Nanobody variants against a Lachnobacterium bovis GNAT family acetyltransferase

The nanobody covered a patch of this acetyltransferase where a strand lies beside a helix, a surface that mixes aromatic and charged side chains. The structures and binding effects described here were computed, so they are predictions and not measurements.

Target sequence: MLSYDDALNLNYYKKTTFTGWMQNMRFKIAKETNENDEDVFHAWIWQGPYIFALAPKDSFLEHFEPFNEDGRRATVDWINTEFEKNPLFYDKKICR

Starting nanobody: EVQLVESGGGLVQAGGSLRLSCVASGIDIDNHGMAWYRQPPGNERDWVATIYSDTTRYADSVKGRFTVSRDNAKNTLYLQMNSLEPEDTATYYCWDSRHGIWGQGTLVTVSS

This is the structural model for those sequences.
């Protein structure tokens, strides 16, 4: 499970993205500015083993939150919830 | 095209109740995380409540007074607001986490 303390604080997202993984799930979190000049968190999750640049684009689940502390926590909550919901994100070693 | 339209705001006496609605079009809301935010006059937009998968969460200032819910048949997000206080005066916005969009907002004014 990803904790709120594991994620970067708001100031780091002004210049940095956060990528990581939990078992077979990969994630990326970034700050974006939308067409209404509003800052948002944009998050992606996808099934591994691919890095973001190589992952099939139609395999992404995407999520947006406002760029504030509540939105940062909600993004973490979303990542953990989708991990728990989807058995494809668990390691596949048990099938062999 | 995805749109969110809030309604149900208005003027209400302290201690009163209102139910806000957010009608979504172009998406099926039962598959998305959705939230209510509010912007008091002259202040920043504050989180109020989130409905996300099987979980609801509330800001401490509204816990026990507000309830967020969905009606999948009407594709509508609700915020039931009870025991309203003057500090609840704000424009209330719904937020769709899949597309990163706000509704236009609905004004709630709570008079003492």
């Amino acid at each position: 499970m990803l904790s709120y303390d594991d994620a970067l604080n708001l100031n780091y997202y002004k210049k940095t993205t956060f990528t990581g993984w939990m078992q077979n799930m990969r994630f990326k979190i970034a700050k974006e500015t939308n067409e209404n000049d509003e800052d948002v968190f944009h998050a992606w999750i996808w099934q591994g083993p691919y890095i973001f640049a190589l992952a099939p684009k139609d395999s992404f689940l995407e999520h947006f939150e406002p760029f504030n502390e509540d939105g940062r926590r909600a993004t973490v909550d979303w990542i953990n919830t989708e991990f728990e919901k989807n058995p494809l994100f668990y390691d596949k070693k048990i099938c062999r | 095209e995805v749109q969110l339209v809030e309604s149900g705001g208005g003027l209400v006496q302290a201690g009163g109740s209102l139910r806000l609605s957010c009608v979504a079009s172009g998406i099926d809301i039962d598959n998305h995380g959705m939230a209510w935010y509010r912007q008091p006059p002259g202040n920043e937009r504050d989180w109020v409540a989130t409905i996300y998968s099987d979980t609801t969460r509330y800001a401490d200032s509204v816990k026990g007074r507000f309830t967020v819910s969905r009606d999948n048949a009407k594709n509508t997000l609700y915020l039931q607001m009870n025991s309203l206080e003057p500090e609840d005066t704000a424009t209330y916005y719904c937020w769709d986490s899949r597309h990163g969009i706000w509704g236009q907002g609905t004004l709630v004014t709570v008079s003492s």

Numbering runs sequentially along each chain, not by an antibody scheme. At the start, the nanobody's CDR3 lay along target strand residues His63 to Pro66, and CDR2 met the helix at Asp77, Trp78 and Thr81. Framework residues Tyr37 and Trp102 rested on target Pro66, and Trp47 on target Asp70. Every swap was made in the nanobody, on the running best.

Gly100Ala changed a CDR3 glycine that grazed target Asn34 and Phe64. The predicted effect was favorable for binding, and the variant became the running best. Ala100 sat against Phe64, its methyl group probably supplying nonpolar contact that glycine could not.

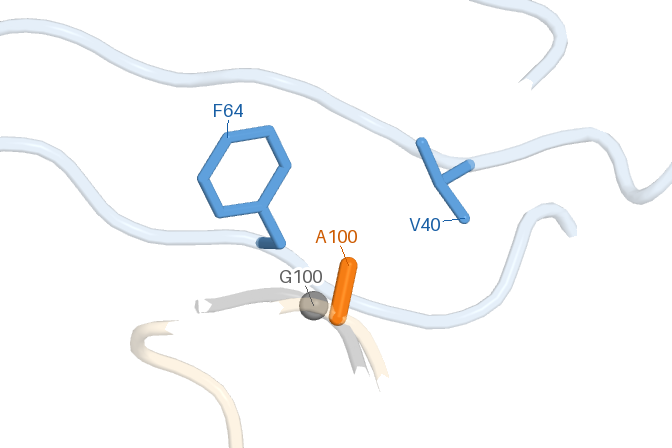
Gly100Ala beside target Val40 and Phe64, with the old side chain gray, the new one orange and target residues blue. The close-ups each come from a single predicted structure, whose polar contacts are dashed; only those that persist from model to model count as bonds in the text.

Arg57Phe replaced a CDR2 arginine that in this model leaned on target Asp77. The computed verdict was unfavorable, and arginine stayed. Phe57 still touched Asp77, but a neutral ring is probably a poorer partner for a carboxylate. Nanobody Tyr52 also lost its hydrogen bonds to target Trp78 and Glu82, while gaining contact with His63 and a bond to the Ala74 backbone.

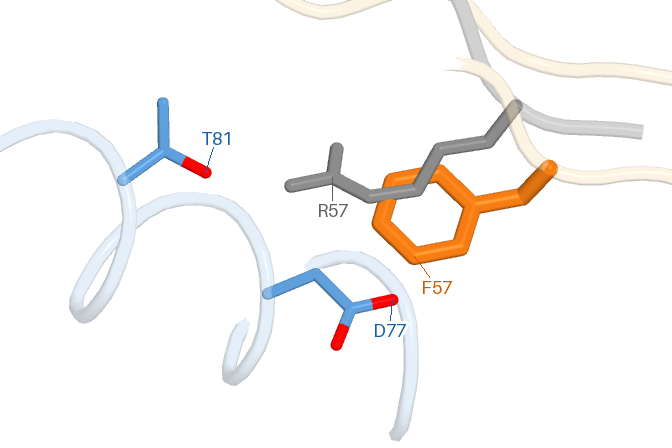
Arg57Phe with target Asp77 and Thr81.

Tyr52Pro + Asp54Glu + Ser97Gly altered CDR2 and CDR3. Tyr52 had rested on target Trp78 and Thr81 and hydrogen-bonded to Trp78 and Glu82, while Asp54 had no stable partner. Ser97 had touched target His63 and bonded to Phe64 and Glu65. Predicted binding was stronger, and all three swaps were carried forward.

Pro52 lay against Asp77, Glu54 remained free, and Gly97 kept only the backbone-to-backbone bond with Phe64. Nanobody Thr50 and Arg57 gained contact with target Ala74 and Arg73 respectively, while Trp47 lost a backbone hydrogen bond to Asp70. Smaller residues may have let the loops settle closer, though no single swap could be credited.

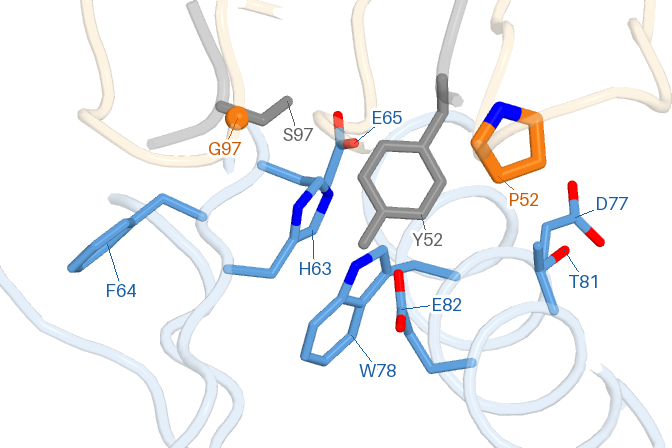
Tyr52Pro and Ser97Gly with target His63 to Glu65, Asp77, Trp78, Thr81 and Glu82.

Thr50Leu + Ser53Lys + Arg98Tyr replaced a threonine resting on target Ala74, a serine grazing Thr81 and Lys85, and an arginine skimming Leu61 to Phe64. The variant was predicted to perform far worse than the running best and was dropped. It had no reliable binding position. Leucine may have crowded Ala74, or lysine repelled Lys85, but the effects were not separable here.

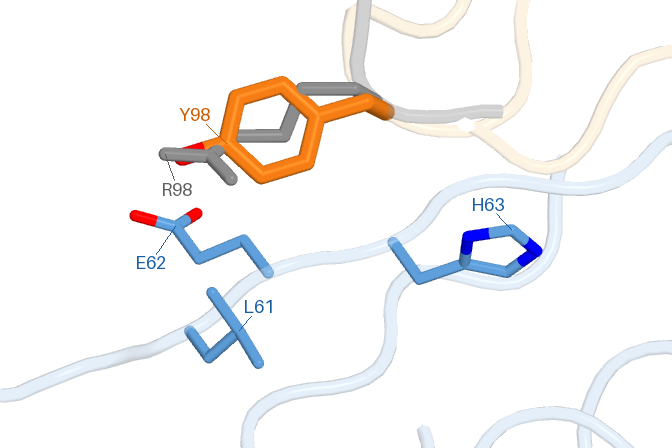
Arg98Tyr with target Leu61, Glu62 and His63.

Asp28Thr changed a CDR1 residue with no lasting target contact. The computed effect was favorable, and this became the running best. Thr28 made no lasting contact either, so the interface did not explain the gain.

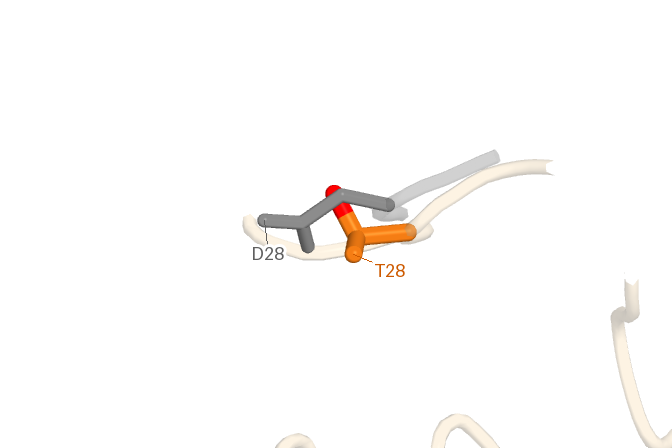
Asp28Thr, with no target residue near enough to draw.

Arg57Tyr replaced the arginine, which now hydrogen-bonded to target Tyr4 and formed a salt bridge with Asp77. The predicted verdict was strongly unfavorable, and the swap was discarded. The nanobody could not be placed with confidence, probably because tyrosine lacks the charge to pair with Asp77.

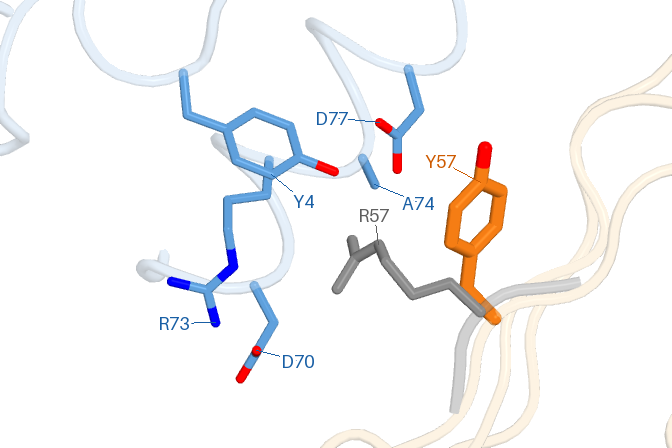
Arg57Tyr overlaid on the earlier pose, with target Tyr4, Asp70, Arg73, Ala74 and Asp77.

Arg57Ile put a branched hydrocarbon in place of the same partner of target Tyr4 and Asp77. Modelled binding was much weaker, and arginine stayed. Ile57 touched Asp77, and nanobody Thr50 lost contact with Ala74. New hydrogen bonds, from nanobody Trp47 to target Asp70 and from Ser53 to Lys85, apparently could not make up for the salt bridge.

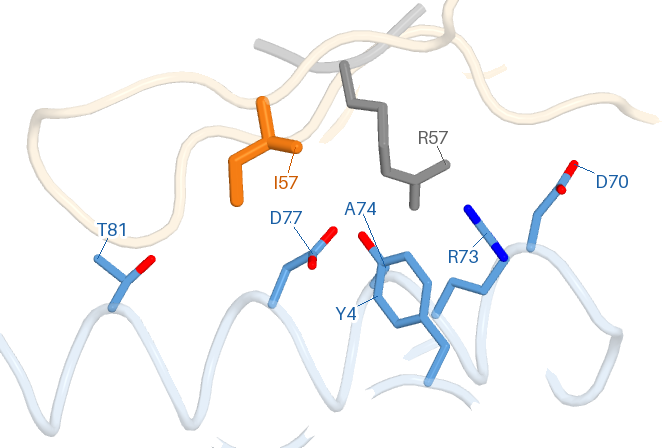
Arg57Ile with target Tyr4, Asp70, Arg73, Ala74, Asp77 and Thr81.

Gly33Ser + Pro52Gln + Gly97Met changed a CDR1 glycine brushing target His63, the proline on Asp77 and the glycine bonded to the Phe64 backbone. The variant was expected to do far worse than the running best and was set aside. No dependable pose emerged, perhaps because every swap added bulk close to the target.

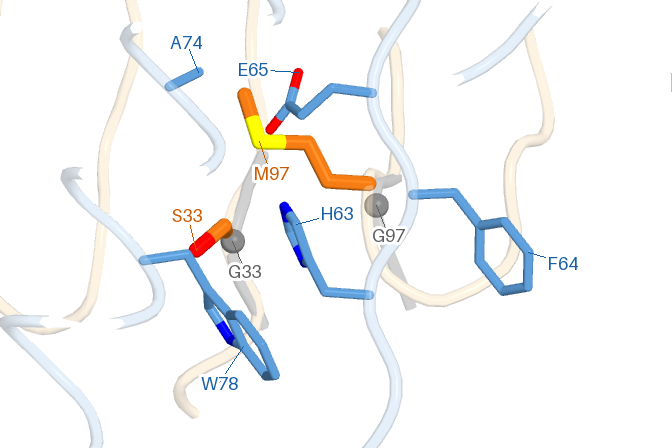
Gly97Met and Gly33Ser overlaid on the earlier pose, with target His63 to Glu65, Ala74 and Trp78.

Pro52Gln + Trp95Tyr + Gly97Ser altered the same proline and CDR3 glycine, along with a tryptophan that covered target Phe64 to Pro66 and hydrogen-bonded to the Phe64 backbone. The predicted effect was strongly unfavorable, and nothing was kept. The binding position was uncertain. Serine had been accommodated at 97 earlier, so suspicion fell more on the glutamine or the loss of the broad indole ring.

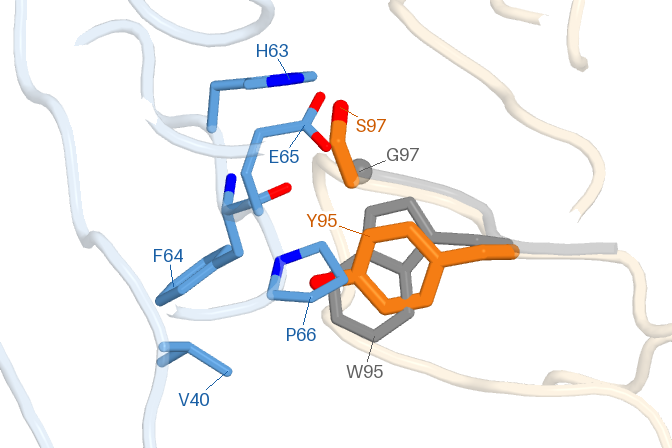
Trp95Tyr and Gly97Ser overlaid on the earlier pose, with target Val40 and His63 to Pro66.

Pro52Trp + Gly97Thr + Ala100Leu enlarged the proline on target Asp77 and both small residues beside Phe64. The computed verdict was heavily unfavorable, and the variant was dropped. It found no convincing placement, possibly because the larger side chains held the loops off the surface.

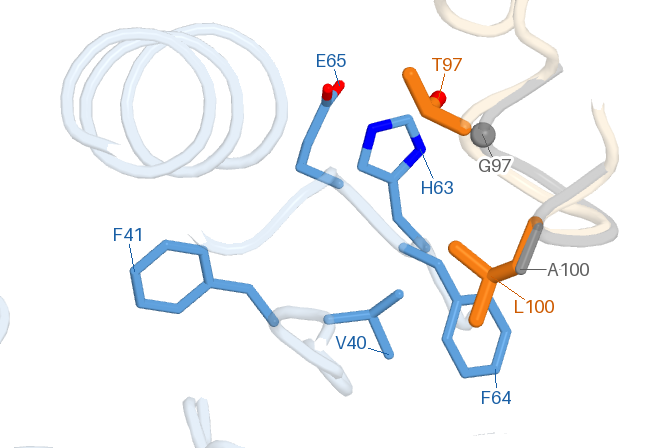
Ala100Leu and Gly97Thr overlaid on the earlier pose, with target Val40, Phe41 and His63 to Glu65.

Gly33Arg + Ser53Asp + Arg57Gly changed light contacts with target His63, Thr81 and Lys85, and removed the side chain bonded to Tyr4 and Asp77. Predicted binding was far weaker, and the running best stood. The pose was unresolved. Losing the salt bridge was a plausible cause, and an arginine at 33 evidently offered no rescue.

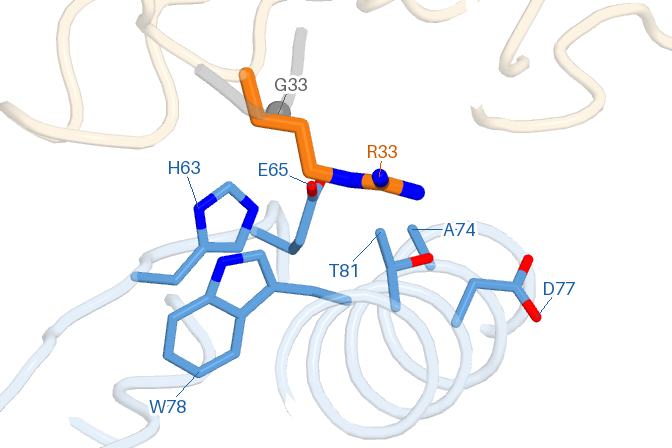
Gly33Arg with target His63, Glu65, Ala74, Asp77, Trp78 and Thr81.

Thr50Ser took a methyl group from the CDR2 residue resting on target Ala74. The variant was predicted to perform much worse than the running best, so threonine stayed. Ser50 only grazed Ala74, and nanobody Arg57 lost its hydrogen bond to target Tyr4. The methyl probably filled a small gap and helped seat the loop.

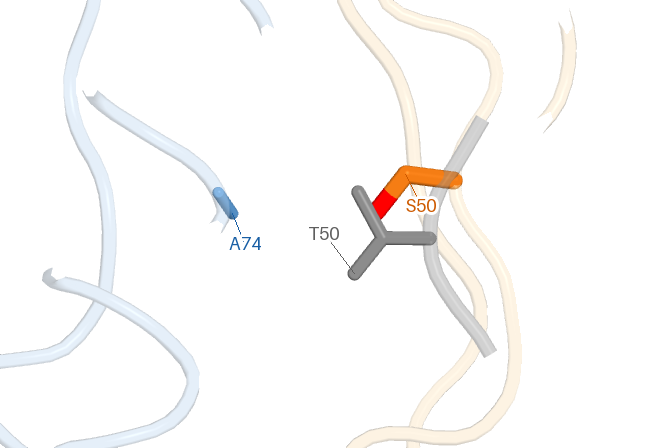
Thr50Ser with target Ala74.

Asn31Lys + Gly33Arg + Ser53Tyr replaced residues that lightly touched the target: Asn31 at Glu82 and Lys85, Gly33 at His63, and Ser53 at Thr81 and Lys85. The computed effect was strongly unfavorable, and the swaps were discarded. No trustworthy pose was found. Light contact may not have meant spare room for long side chains.

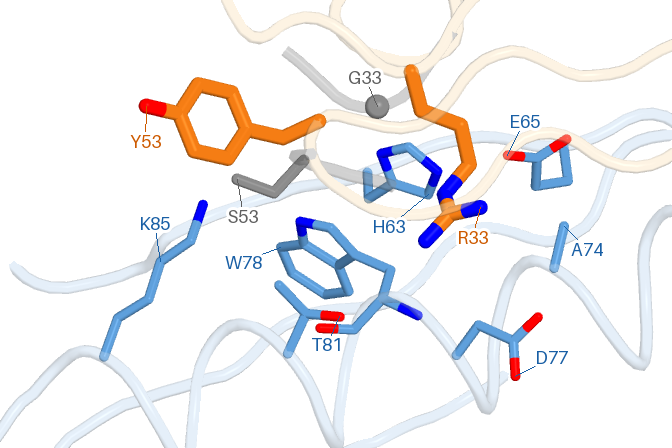
Gly33Arg and Ser53Tyr with target His63, Glu65, Ala74, Asp77, Trp78, Thr81 and Lys85.

Arg57Gly, on its own, removed the side chain bonded to target Tyr4 and Asp77. The predicted verdict was sharply unfavorable, and arginine was retained. The nanobody had no well-defined position. Since glycine adds no bulk, the losses at 57 were better explained by the missing charged group than by crowding.

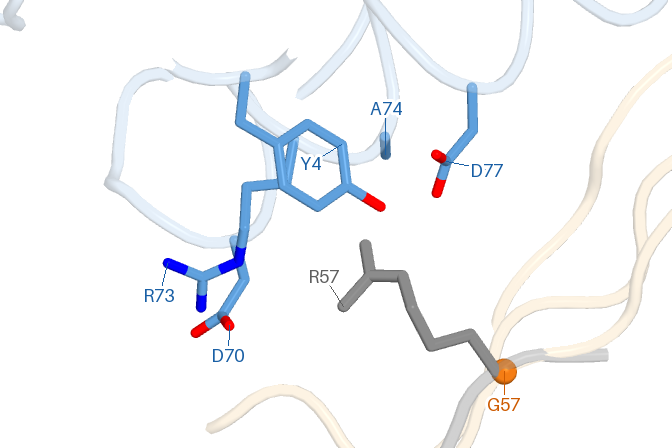
Arg57Gly overlaid on the earlier pose, with target Tyr4, Asp70, Arg73, Ala74 and Asp77.

Ser53Thr + Trp95Asn + Gly97Tyr changed the serine near target Thr81 and Lys85 and both residues hydrogen-bonded to the Phe64 backbone. Modelled binding was much weaker, and the variant was dropped. Its placement was unreliable. Asparagine probably could not cover the strand as tryptophan had, and tyrosine may have obstructed the backbone pairing.

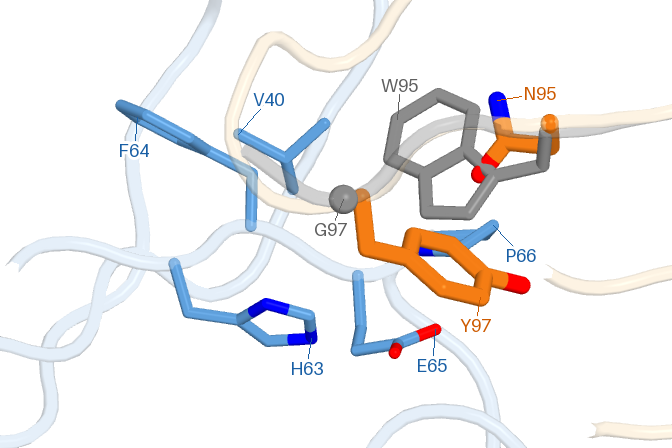
Gly97Tyr and Trp95Asn overlaid on the earlier pose, with target Val40 and His63 to Pro66.

Arg98Tyr, alone, replaced the CDR3 arginine skimming target Glu62, His63 and Phe64. The variant was predicted to fare far worse than the running best and was not kept. No credible pose emerged. Such slight contacts hardly explained the loss, though attraction to Glu62 may have mattered. This swap might also have accounted for the earlier combination containing it.

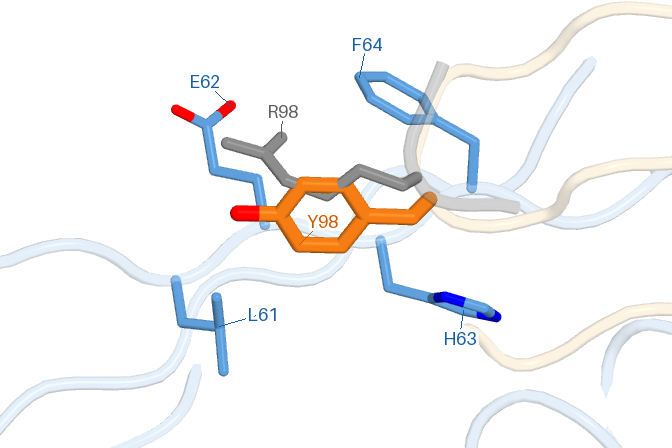
Arg98Tyr overlaid on the earlier pose, with target Leu61 to Phe64.

Asn31Gly + Pro52Phe + Gly97Phe changed the asparagine grazing target Glu82 and Lys85, the proline on Asp77 and the glycine paired with Phe64. The predicted effect was strongly unfavorable, and the running best stood. The nanobody again lacked a settled position, perhaps because the rings did not fit, although no swap was isolated.

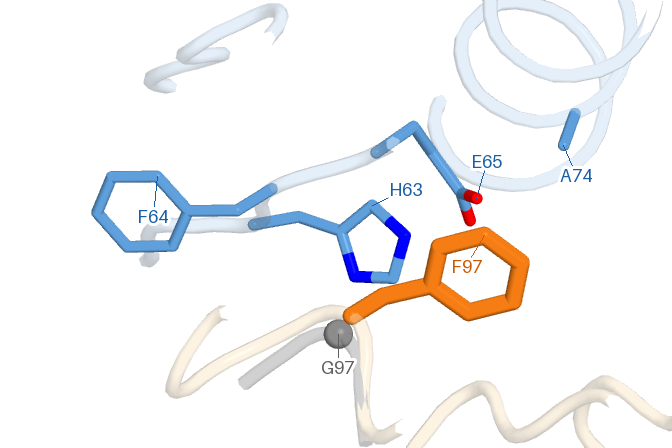
Gly97Phe overlaid on the earlier pose, with target His63 to Glu65 and Ala74.

The best design overall carried Asp28Thr + Tyr52Pro + Asp54Glu + Ser97Gly + Gly100Ala. It was predicted to bind far better than the start, and its interface was modelled with confidence.

Final nanobody: EVQLVESGGGLVQAGGSLRLSCVASGITIDNHGMAWYRQPPGNERDWVATIPSETTRYADSVKGRFTVSRDNAKNTLYLQMNSLEPEDTATYYCWDGRHAIWGQGTLVTVSS

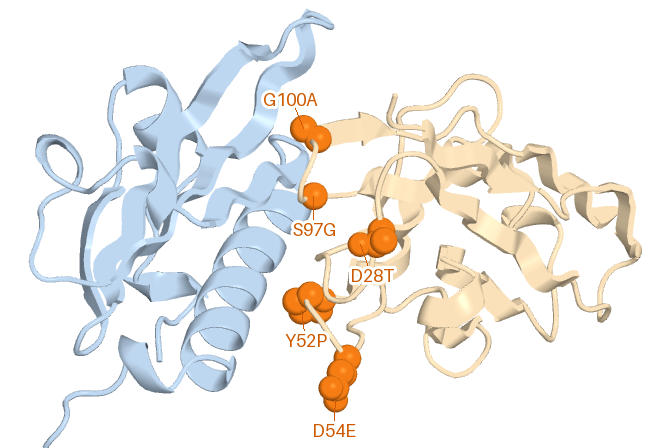
The final complex, with the target pale blue, the nanobody pale orange and side chains that differ from the start as orange spheres.

On the helix side, the predictions favored nanobody Arg57, pairing with target Asp77 and bonding to Tyr4, and Thr50, with its methyl against Ala74. Along the strand they favored a small nonpolar Ala100 on target Phe64, and retaining Arg98. Trp95 spanning the strand, Gly97 pairing with its backbone and a compact Pro52 on Asp77 also belonged to the preferred interface, but were only tested in combinations. Framework Tyr37 and Trp102 on target Pro66, and Trp47 on Asp70, were never varied. Thr28 helped for no visible reason.

The predictions argued against uncharged residues at 57, serine at 50 and tyrosine at 98. With less certainty about the individual swaps, they also disfavored shrinking Trp95 or adding bulk at 33, 52, 53 and 97.